# Editing a nanobody against a Synechococcus peptidase

The starting design is a 113-residue nanobody that sits against a peptidase from Synechococcus sp., mainly by laying its CDR1 loop along a target strand. Every structure and every effect on binding described here is a computer prediction, with nothing measured.

Target sequence: MLFFCGRRRVMQVEGYSMWPTLKPKDRVIVRPHNQHSELPAIGAIVVCIHPQQPSRRVIKRLSAVADHQLTILGDCPDASTDSREWGRIPRGHLIGEVVALVTRPLEQGS

Starting nanobody sequence: QVQLVESGGGLVQPGRSLRLSCAASGYGVIILRMAWYRQAPGKQRELVASIGLGFPPKYADSVKGRFTISRDNGKNTVYLQMNSLKPEDTAVYYCNVAGGDYWGQGTQVTVSS

Modelled complex:
């Protein structure tokens, strides 16, 4: 078992924007981002606050960082609303980085 | 506990090849990003190569065209194929996973006549 206690969250993928890398119902392990953390590498999969719906979260790939803003894009353009529509989003909307994909449902144990 | 086991280091002559392996212990997950770093005596640890799920391989300029990073699909094992080795490639090579949270103990690579 990898160390995911305490500073990690499990989230479930909805929609197809990261297909085929992530599929609906995939469960992912997220390392939370805070003000003291380095930004994830370009190409990392990140979770951000939706720029127009603050209660919503989006999972996208970090494509660029400039001027304290992020460009985030889905891996499947036809199924993704992202920075192609929203433009760059504030760095403060970054929630965390997806660091692992769960291969067993939590109901089956660890 | 996550454990990382590097292997494949050794002493080789310039121009020869080595293949490093790193296996991460853990059931029930696929790690999204895995990387190799190296640290030569008296120098800072530097990124050599990284690879991830849907994440294109990235290489340090000093190794492009000579080193190839790869991984087994569905496994937490990463490889570094090192061709055309040079004395300046001498270092301890470290495997890294989970966005920098976990490091192996390292494997020594020495390139010398």
């Amino acid at each position: 078992m990898l160390f995911f206690c305490g500073r990690r969250r499990v989230m479930q993928v909805e929609g197809y924007s990261m297909w085929p890398t992530l599929k609906p119902k995939d469960r992912v392990i997220v390392r939370p981002h805070n003000q003291h953390s380095e930004l994830p590498a370009i190409g990392a999969i990140v979770v951000c606050i939706h720029p127009q719906q603050p209660s919503r979260r989006v999972i996208k790939r970090l494509s660029a960082v400039a001027d304290h803003q992020l460009t985030i894009l889905g891996d499947c353009p036809d199924a993704s609303t992202d920075s192609r529509e929203w433009g760059r989003i504030p760095r403060g909307h970054l929630i965390g980085e997806v660091v692992a994909l769960v291969t067993r449902p939590l109901e089956q144990g660890s | 506990q996550v454990q990382l086991v590097e292997s494949g280091g050794g002493l080789v002559q310039p121009g020869r090849s080595l293949r490093l392996s790193c296996a991460a212990s853990g059931y029930g997950v696929i790690i999204l990003r895995m990387a190799w770093y190296r640290q030569a005596p008296g120098k800072q640890r530097e990124l050599v190569a990284s690879i991830g799920l849907g994440f294109p391989p990235k290489y340090a300029d000093s190794v492009k065209g000579r080193f190839t990073i790869s991984r087994d699909n569905g496994k937490n094992t990463v490889y570094l194929q090192m061709n055309s080795l040079k004395p300046e490639d001498t270092a301890v090579y470290y495997c890294n996973v989970a966005g920098g949270d976990y490091w192996g103990q390292g494997t020594q690579v020495t390139v010398s006549s």

Residues are numbered sequentially along each chain, without an antibody scheme. In CDR1, Gly28, Ile30 and Leu32 form backbone hydrogen bonds with target Thr103, Leu101 and Val99, respectively, while Arg33 makes a salt bridge with target Glu97. In CDR2, Leu53, Gly54 and Phe55 meet target Thr21, Arg61 and Gly43. In CDR3, Asp101 pairs with target Arg31, and Tyr102 rests on target Phe3.

Each variant is built from and compared with the parent, the best design so far. Its edits carry forward only if it improves on that parent.

## L32Y + L53Y

What happens when leucines in CDR1 and CDR2 both become tyrosine?

Result: The pair is predicted to destabilize the complex greatly, and no reliable pose emerges. In the parent, Leu32 packs against target Val98, Val99 and Ala100, and Leu53 against target Thr21. A bulky ring with a polar tip may fit poorly at either site.

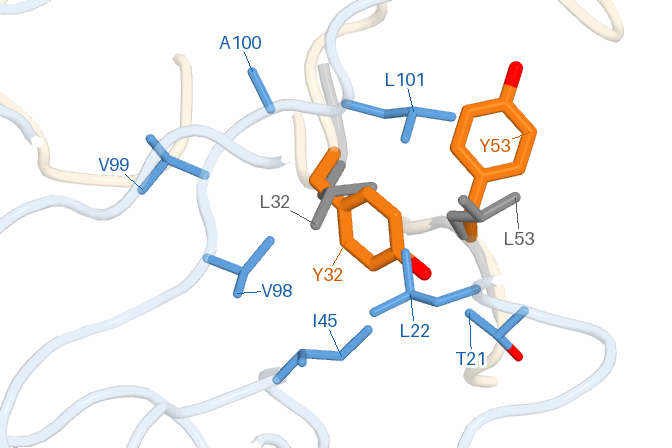
L32Y + L53Y near target Thr21, Val98 and Val99, with old side chains gray, new ones orange and target residues blue. Here and below, any dashes link polar atoms that lie close in one sampled model; the text counts only contacts that most of the models share.

## G28K + D101Q

How does the nanobody fare with lysine added to CDR1 and an acid neutralized in CDR3?

Result: This variant is predicted to destabilize the complex. Lys28 keeps the backbone hydrogen bonds to target Thr103, but uncharged Gln101 loses the salt bridge to target Arg31, a plausible cost. Leu32 gains contact with target Ile45 and Leu101, while Leu53 leaves target Thr21.

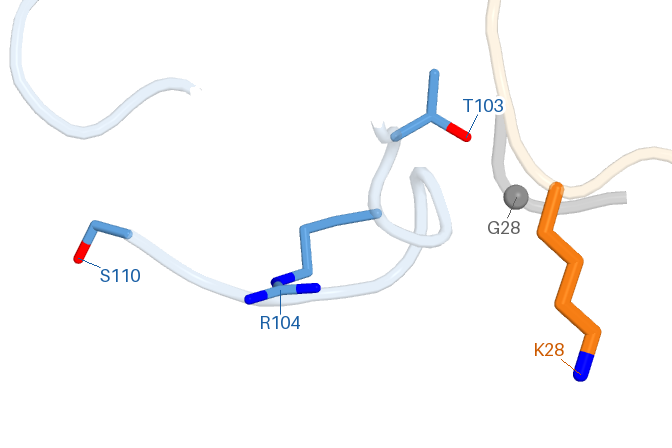
G28K beside target Thr103 and Arg104.

## G28T

What does threonine alone do at position 28?

Result: Thr28 is predicted to destabilize the complex. It keeps the backbone-to-backbone bond with target Thr103 but loses glycine's other hydrogen bond to that residue, although Leu32 again gains packing. Glycine may allow a backbone shape that residues with side chains adopt less easily.

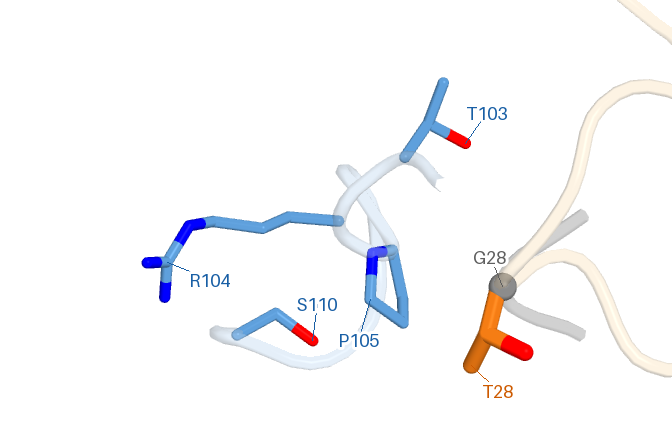
G28T beside target Thr103, Arg104 and Pro105.

## V29M + G54D + F55Q

What follows from a longer CDR1 side chain and a more polar CDR2?

Result: Together, the edits are predicted to destabilize the complex. Met29 keeps valine's contact with target Ala100 and exchanges target Leu2 for Phe4 and Ile29. Asp54 loses the backbone bond to target Arg61, Gln55 only grazes target Gly43 and Arg61, and Leu53 comes off target Thr21. The loosened CDR2 may outweigh methionine's reach.

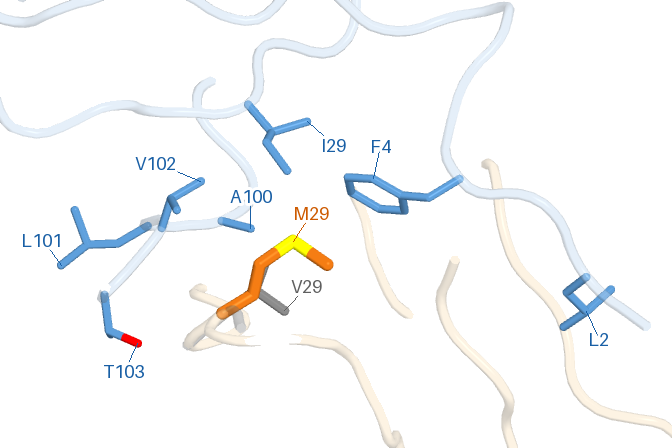
V29M among target Leu2, Phe4, Ile29 and Ala100.

## G28S + I30F + L32R

How does CDR1 respond to serine, phenylalanine and arginine together?

Result: Severe destabilization of the complex is predicted, with no trustworthy pose. All three positions bond to the target backbone in the parent. Arg32 would put a charge where leucine meets nonpolar target Val98 and Ala100, though its share of the loss is unknown.

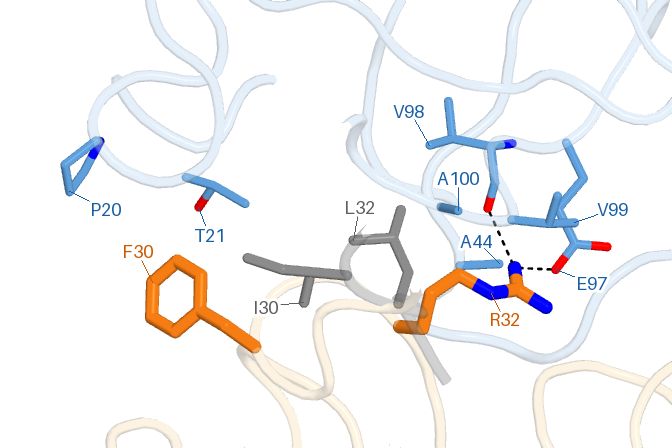
L32R + I30F with target Glu97, Val98, Val99 and Ala100.

## L32P + D101E

What about proline in CDR1 with a longer acid in CDR3?

Result: The combination is predicted to destabilize the complex sharply, leaving the pose uncertain. Proline lacks the backbone NH used in strand pairing, so it could disrupt the link between Leu32 and target Val99. Glu101 keeps the charge that pairs with target Arg31, making it the less likely cause.

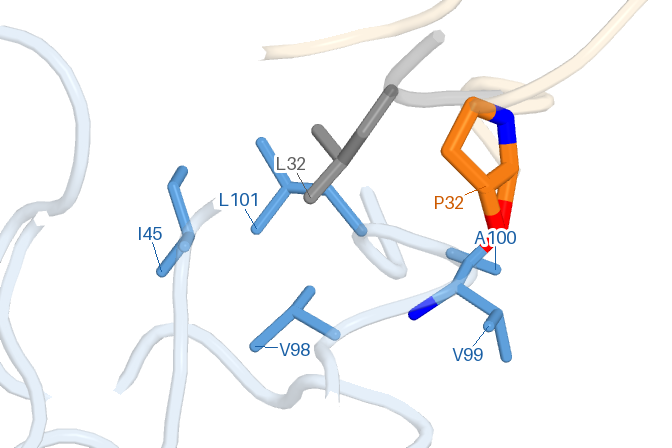
L32P near target Ile45, Val98 and Val99.

## G26N + I31V

What changes with asparagine and valine at these CDR1 positions?

Result: The variant is predicted to leave stability essentially unchanged, so the parent stays. Position 26 has no lasting target contact either way. Ile31 only brushes target Val99 and Ala100, whereas Val31 packs on target Phe3. Leu32 also gains packing, yet these extra contacts bring no clear benefit.

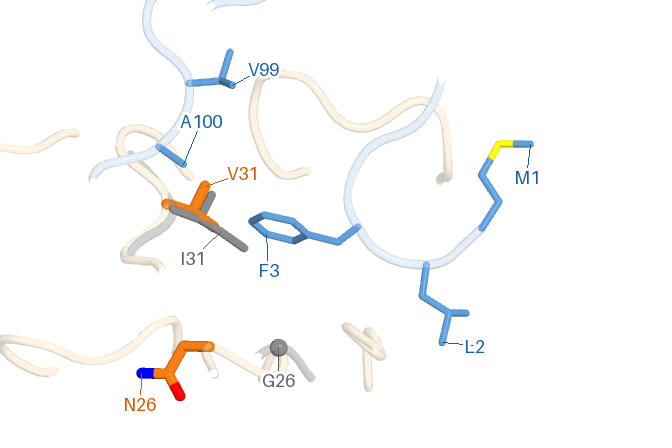
I31V + G26N with target Phe3, Val99 and Ala100.

## L32K + L53F + G54F

How does lysine in CDR1 combine with two rings in CDR2?

Result: These edits are predicted to destabilize the complex heavily, and no dependable pose is found. Lys32 would bring charge to leucine's nonpolar site, while the rings could crowd target Thr21 and Arg61, which Leu53 and Gly54 contact in the parent.

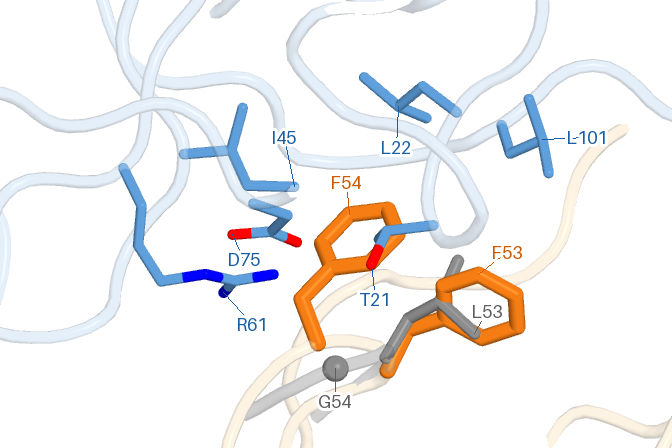
G54F + L53F, overlaid on the parent's pose, near target Thr21, Arg61 and Asp75.

## I30F + L32P + G54R

What do phenylalanine and proline in CDR1 do alongside arginine in CDR2?

Result: The trio is predicted to destabilize the complex greatly, and its placement is unresolved. Pro32 again threatens pairing with target Val99. Phe30 adds bulk where isoleucine meets target Thr103, and Arg54 would bring a like charge toward target Arg61. Any of these could contribute.

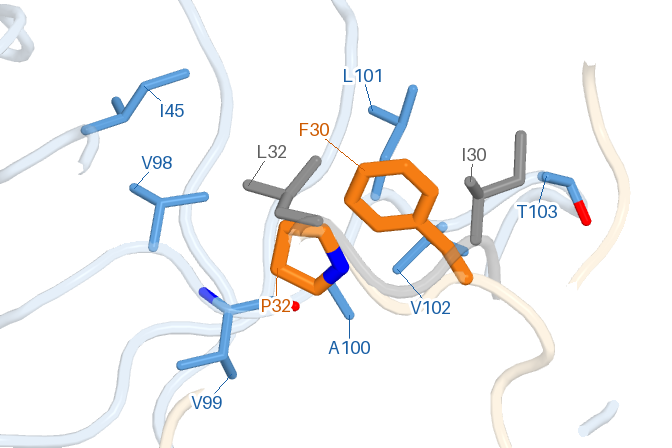
L32P + I30F, overlaid on the parent's pose, along target Val98 to Thr103.

## G28T + L32P + R33E

What happens when threonine, proline and a charge reversal meet in CDR1?

Result: A large destabilization of the complex is predicted, without a credible pose. Thr28 is unfavorable alone, and Pro32 may break the strand pairing. Glu33 would remove the repulsion between Arg33 and target Arg31, but replace the salt bridge to target Glu97 with facing negative charges.

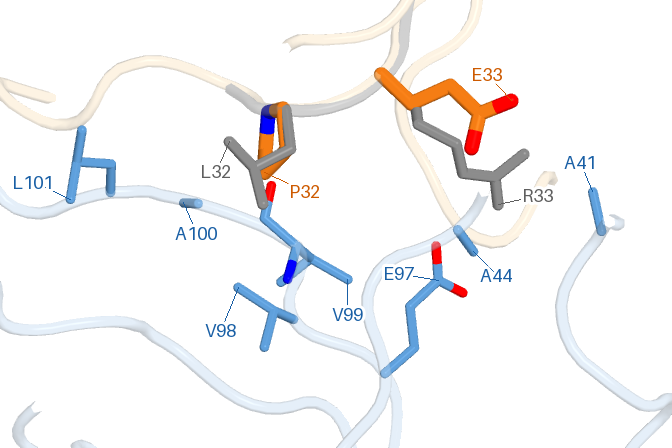
L32P + R33E, overlaid on the parent's pose, near target Ala41, Glu97 and Val99.

## L32K + L53N + G54D

How do polar residues fare across CDR1 and CDR2?

Result: This set is predicted to destabilize the complex severely, with no settled pose. The parent's leucines pack against target Val98 to Ala100 and Thr21. Burying lysine and asparagine there would probably cost favorable contacts with water, and Asp54 may disturb the bond to target Arg61.

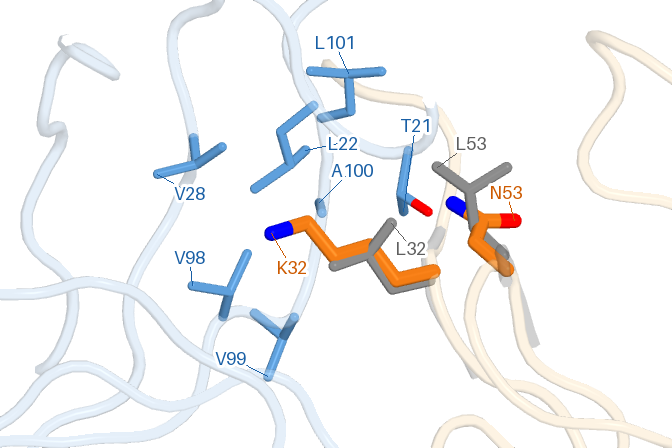
L32K + L53N, overlaid on the parent's pose, near target Thr21, Val98 and Val99.

## I30W

What does tryptophan do in the middle of CDR1?

Result: On its own, Trp30 is predicted to destabilize the complex greatly. The backbone bond to target Leu101 survives, while side-chain packing shifts from target Thr103 to Leu101. That shift hardly explains so large a loss, though β-branched isoleucine may support the strand shape better than an aromatic residue.

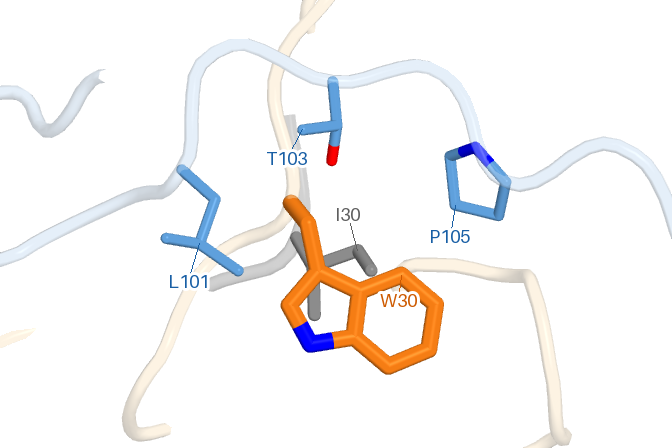
I30W beside target Leu101, Thr103 and Pro105.

## G28I + L32Y

How does CDR1 take isoleucine and tyrosine together?

Result: The two edits are predicted to destabilize the complex sharply, and the pose cannot be trusted. Ile28 may restrict the backbone that bonds to target Thr103, while Tyr32 may be too large for leucine's place against target Val98 to Ala100.

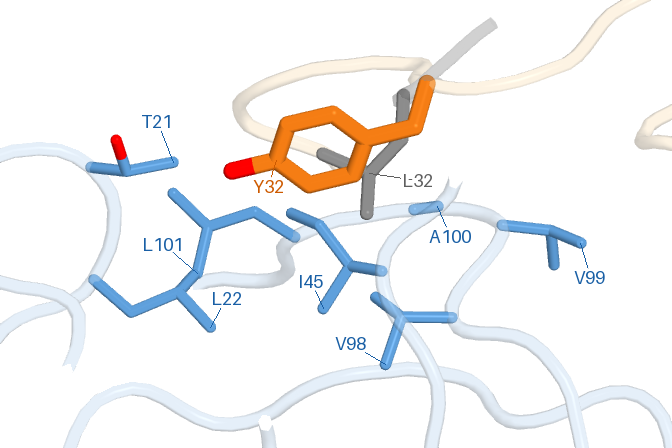
L32Y among target Ile45, Val98, Val99 and Leu101.

## L53H + G54D

What comes of histidine and aspartate side by side in CDR2?

Result: The pair is predicted to destabilize the complex. His53 loses leucine's packing on target Thr21. Asp54 hydrogen-bonds to that threonine but gives up glycine's backbone bond to target Arg61. The new polar contact apparently does not repay these losses.

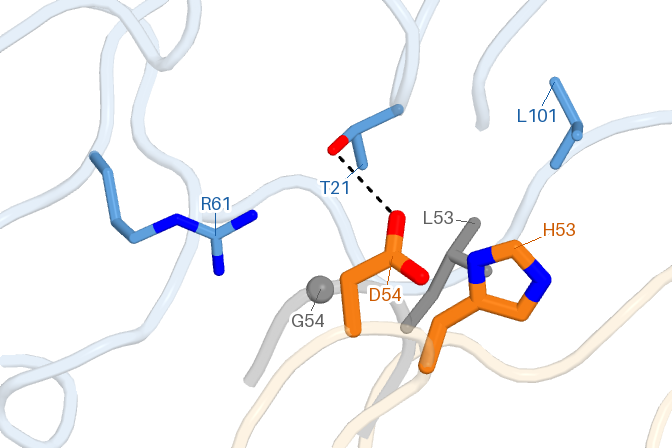
G54D + L53H with target Thr21, Arg61 and Leu101.

## L32I + A98G

What happens with a leucine isomer in CDR1 and glycine in CDR3?

Result: This variant is predicted to stabilize the complex and becomes the parent. Ile32 keeps leucine's packing and its backbone bond to target Val99, and adds target Ile45. Its compact, β-branched shape may suit strand pairing. Gly98, like alanine, makes only glancing contact, and Gly54 loses its bond to target Arg61. Neither edit is tested alone, so the credit cannot be divided.

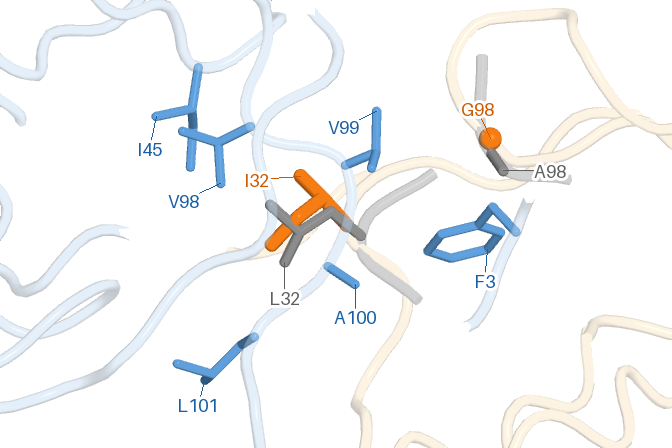
L32I + A98G with target Ile45, Val98, Val99 and Ala100.

## F55I + G99S + D101E

How does isoleucine in CDR2 combine with serine and glutamate in CDR3?

Result: Stabilization of the complex is predicted, and all three edits carry forward. Ile55 packs on target Gly43 and Arg61, as the parent's phenylalanine does. Glu101 keeps the parent's salt bridges to target Arg8 and Arg31 but loses target Phe4.

Ser99 trades glycine's backbone bond to target Arg31 for packing on target Pro40 and Ala41, plus hydrogen bonds to the Ala41 backbone and target Glu97. Arg33 also reaches target Ala41. This network may outweigh the packing that Val2, Ile31 and Tyr102 lose on target Phe3, though no edit is isolated.

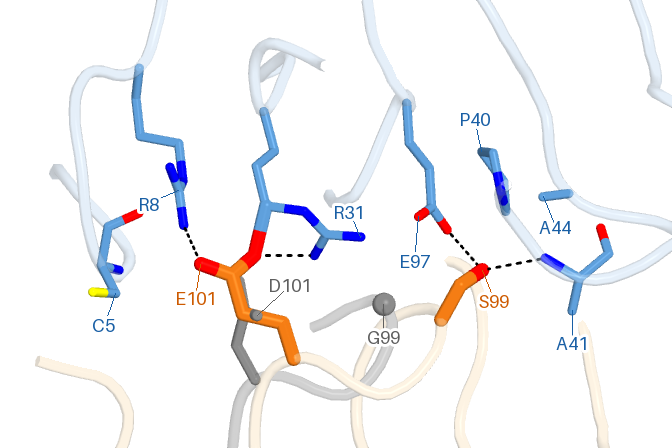
G99S + D101E with target Arg8, Arg31, Pro40, Ala41 and Glu97.

## V29A + G54L + G98I

What follows from trimming a valine and enlarging two glycines?

Result: The edits are predicted to destabilize the complex greatly. Ala29 loses packing on target Ala100 but forms a backbone bond to target Thr103. Leu54 now packs on target Pro20 and Thr21, and Ile98 on target Val99, where the glycines had only faint contacts. However, Ser99 loses its packing on target Pro40 and its bond to target Ala41, and Arg33 also leaves Ala41. The added bulk may displace CDR3.

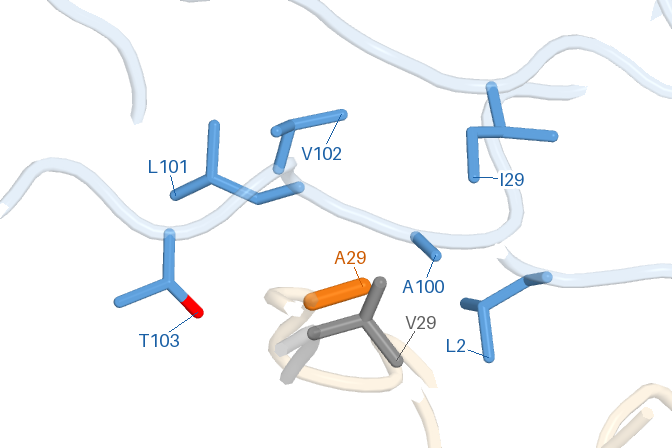
V29A near target Ile29, Ala100 and Thr103.

## G52P

What does swapping glycine for proline do in CDR2?

Result: Pro52 is predicted to stabilize the complex, giving a new parent. Gly52 has no persistent target contact, whereas proline packs on target Gly43, taking that contact over from Ile55. Its ring may also hold the loop in a suitable shape.

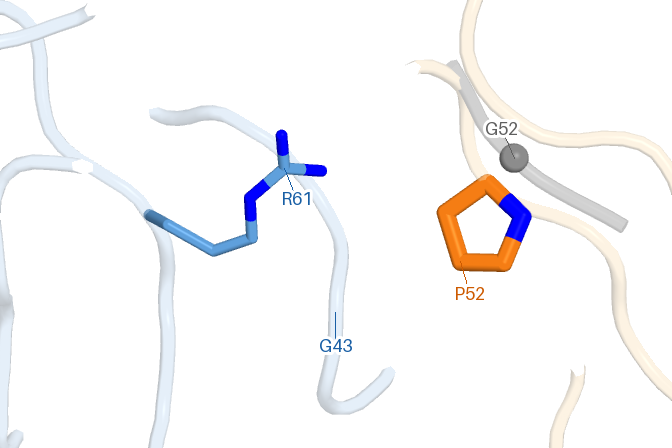
G52P with target Gly43 and Arg61.

## G28R + I30K + I31Y

How does CDR1 respond to two positive charges and a tyrosine?

Result: The variant is predicted to destabilize the complex severely and yields no reliable pose. It replaces Gly28 and Ile30, which pair with target Thr103 and Leu101, and enlarges the lightly engaged position 31. These larger side chains may disrupt the pairing, but their effects cannot be separated.

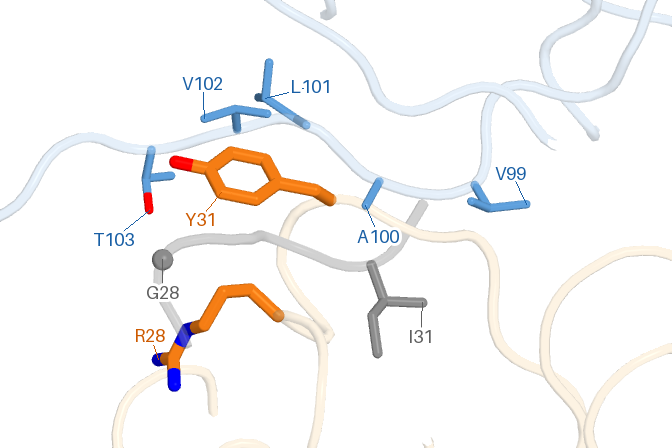
I31Y + G28R, overlaid on the parent's pose, along target Val99 to Thr103.

## The final design

The best design carries L32I + G52P + F55I + A98G + G99S + D101E. It is predicted to form a far more stable complex than the start, with a confidently modelled interface.

Final nanobody sequence: QVQLVESGGGLVQPGRSLRLSCAASGYGVIIIRMAWYRQAPGKQRELVASIPLGIPPKYADSVKGRFTISRDNGKNTVYLQMNSLKPEDTAVYYCNVGSGEYWGQGTQVTVSS

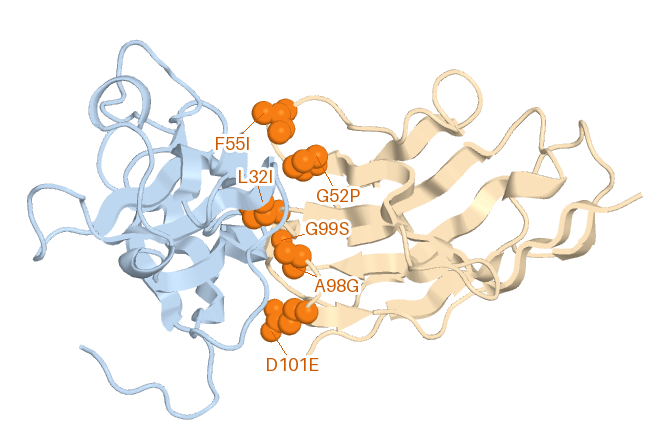
The whole final complex, with the target pale blue, the nanobody pale orange and side chains that differ from the start shown as orange spheres.

## What this target wants from a binder

The predictions favor a CDR1 that pairs backbone to backbone with target Val99, Leu101 and Thr103. That means glycine at binder position 28 and medium aliphatic side chains at 30 and 32, with Ile32 reaching target Ile45. Tryptophan at 30 is strongly disfavored. Every variant with tyrosine, proline or a positive charge at 32 fares far worse, although each includes other edits.

In CDR2, the predictions favor Pro52 against target Gly43, with nonpolar Leu53 and Ile55 meeting target Thr21 and Arg61. No variant that replaces Gly54 improves on its parent.

In CDR3, the favored combination is a small residue at 98, serine at 99 bonding to target Ala41 and Glu97, and an acid at 101 facing target Arg8 and Arg31. Extra packing that comes at the expense of these polar contacts is best avoided.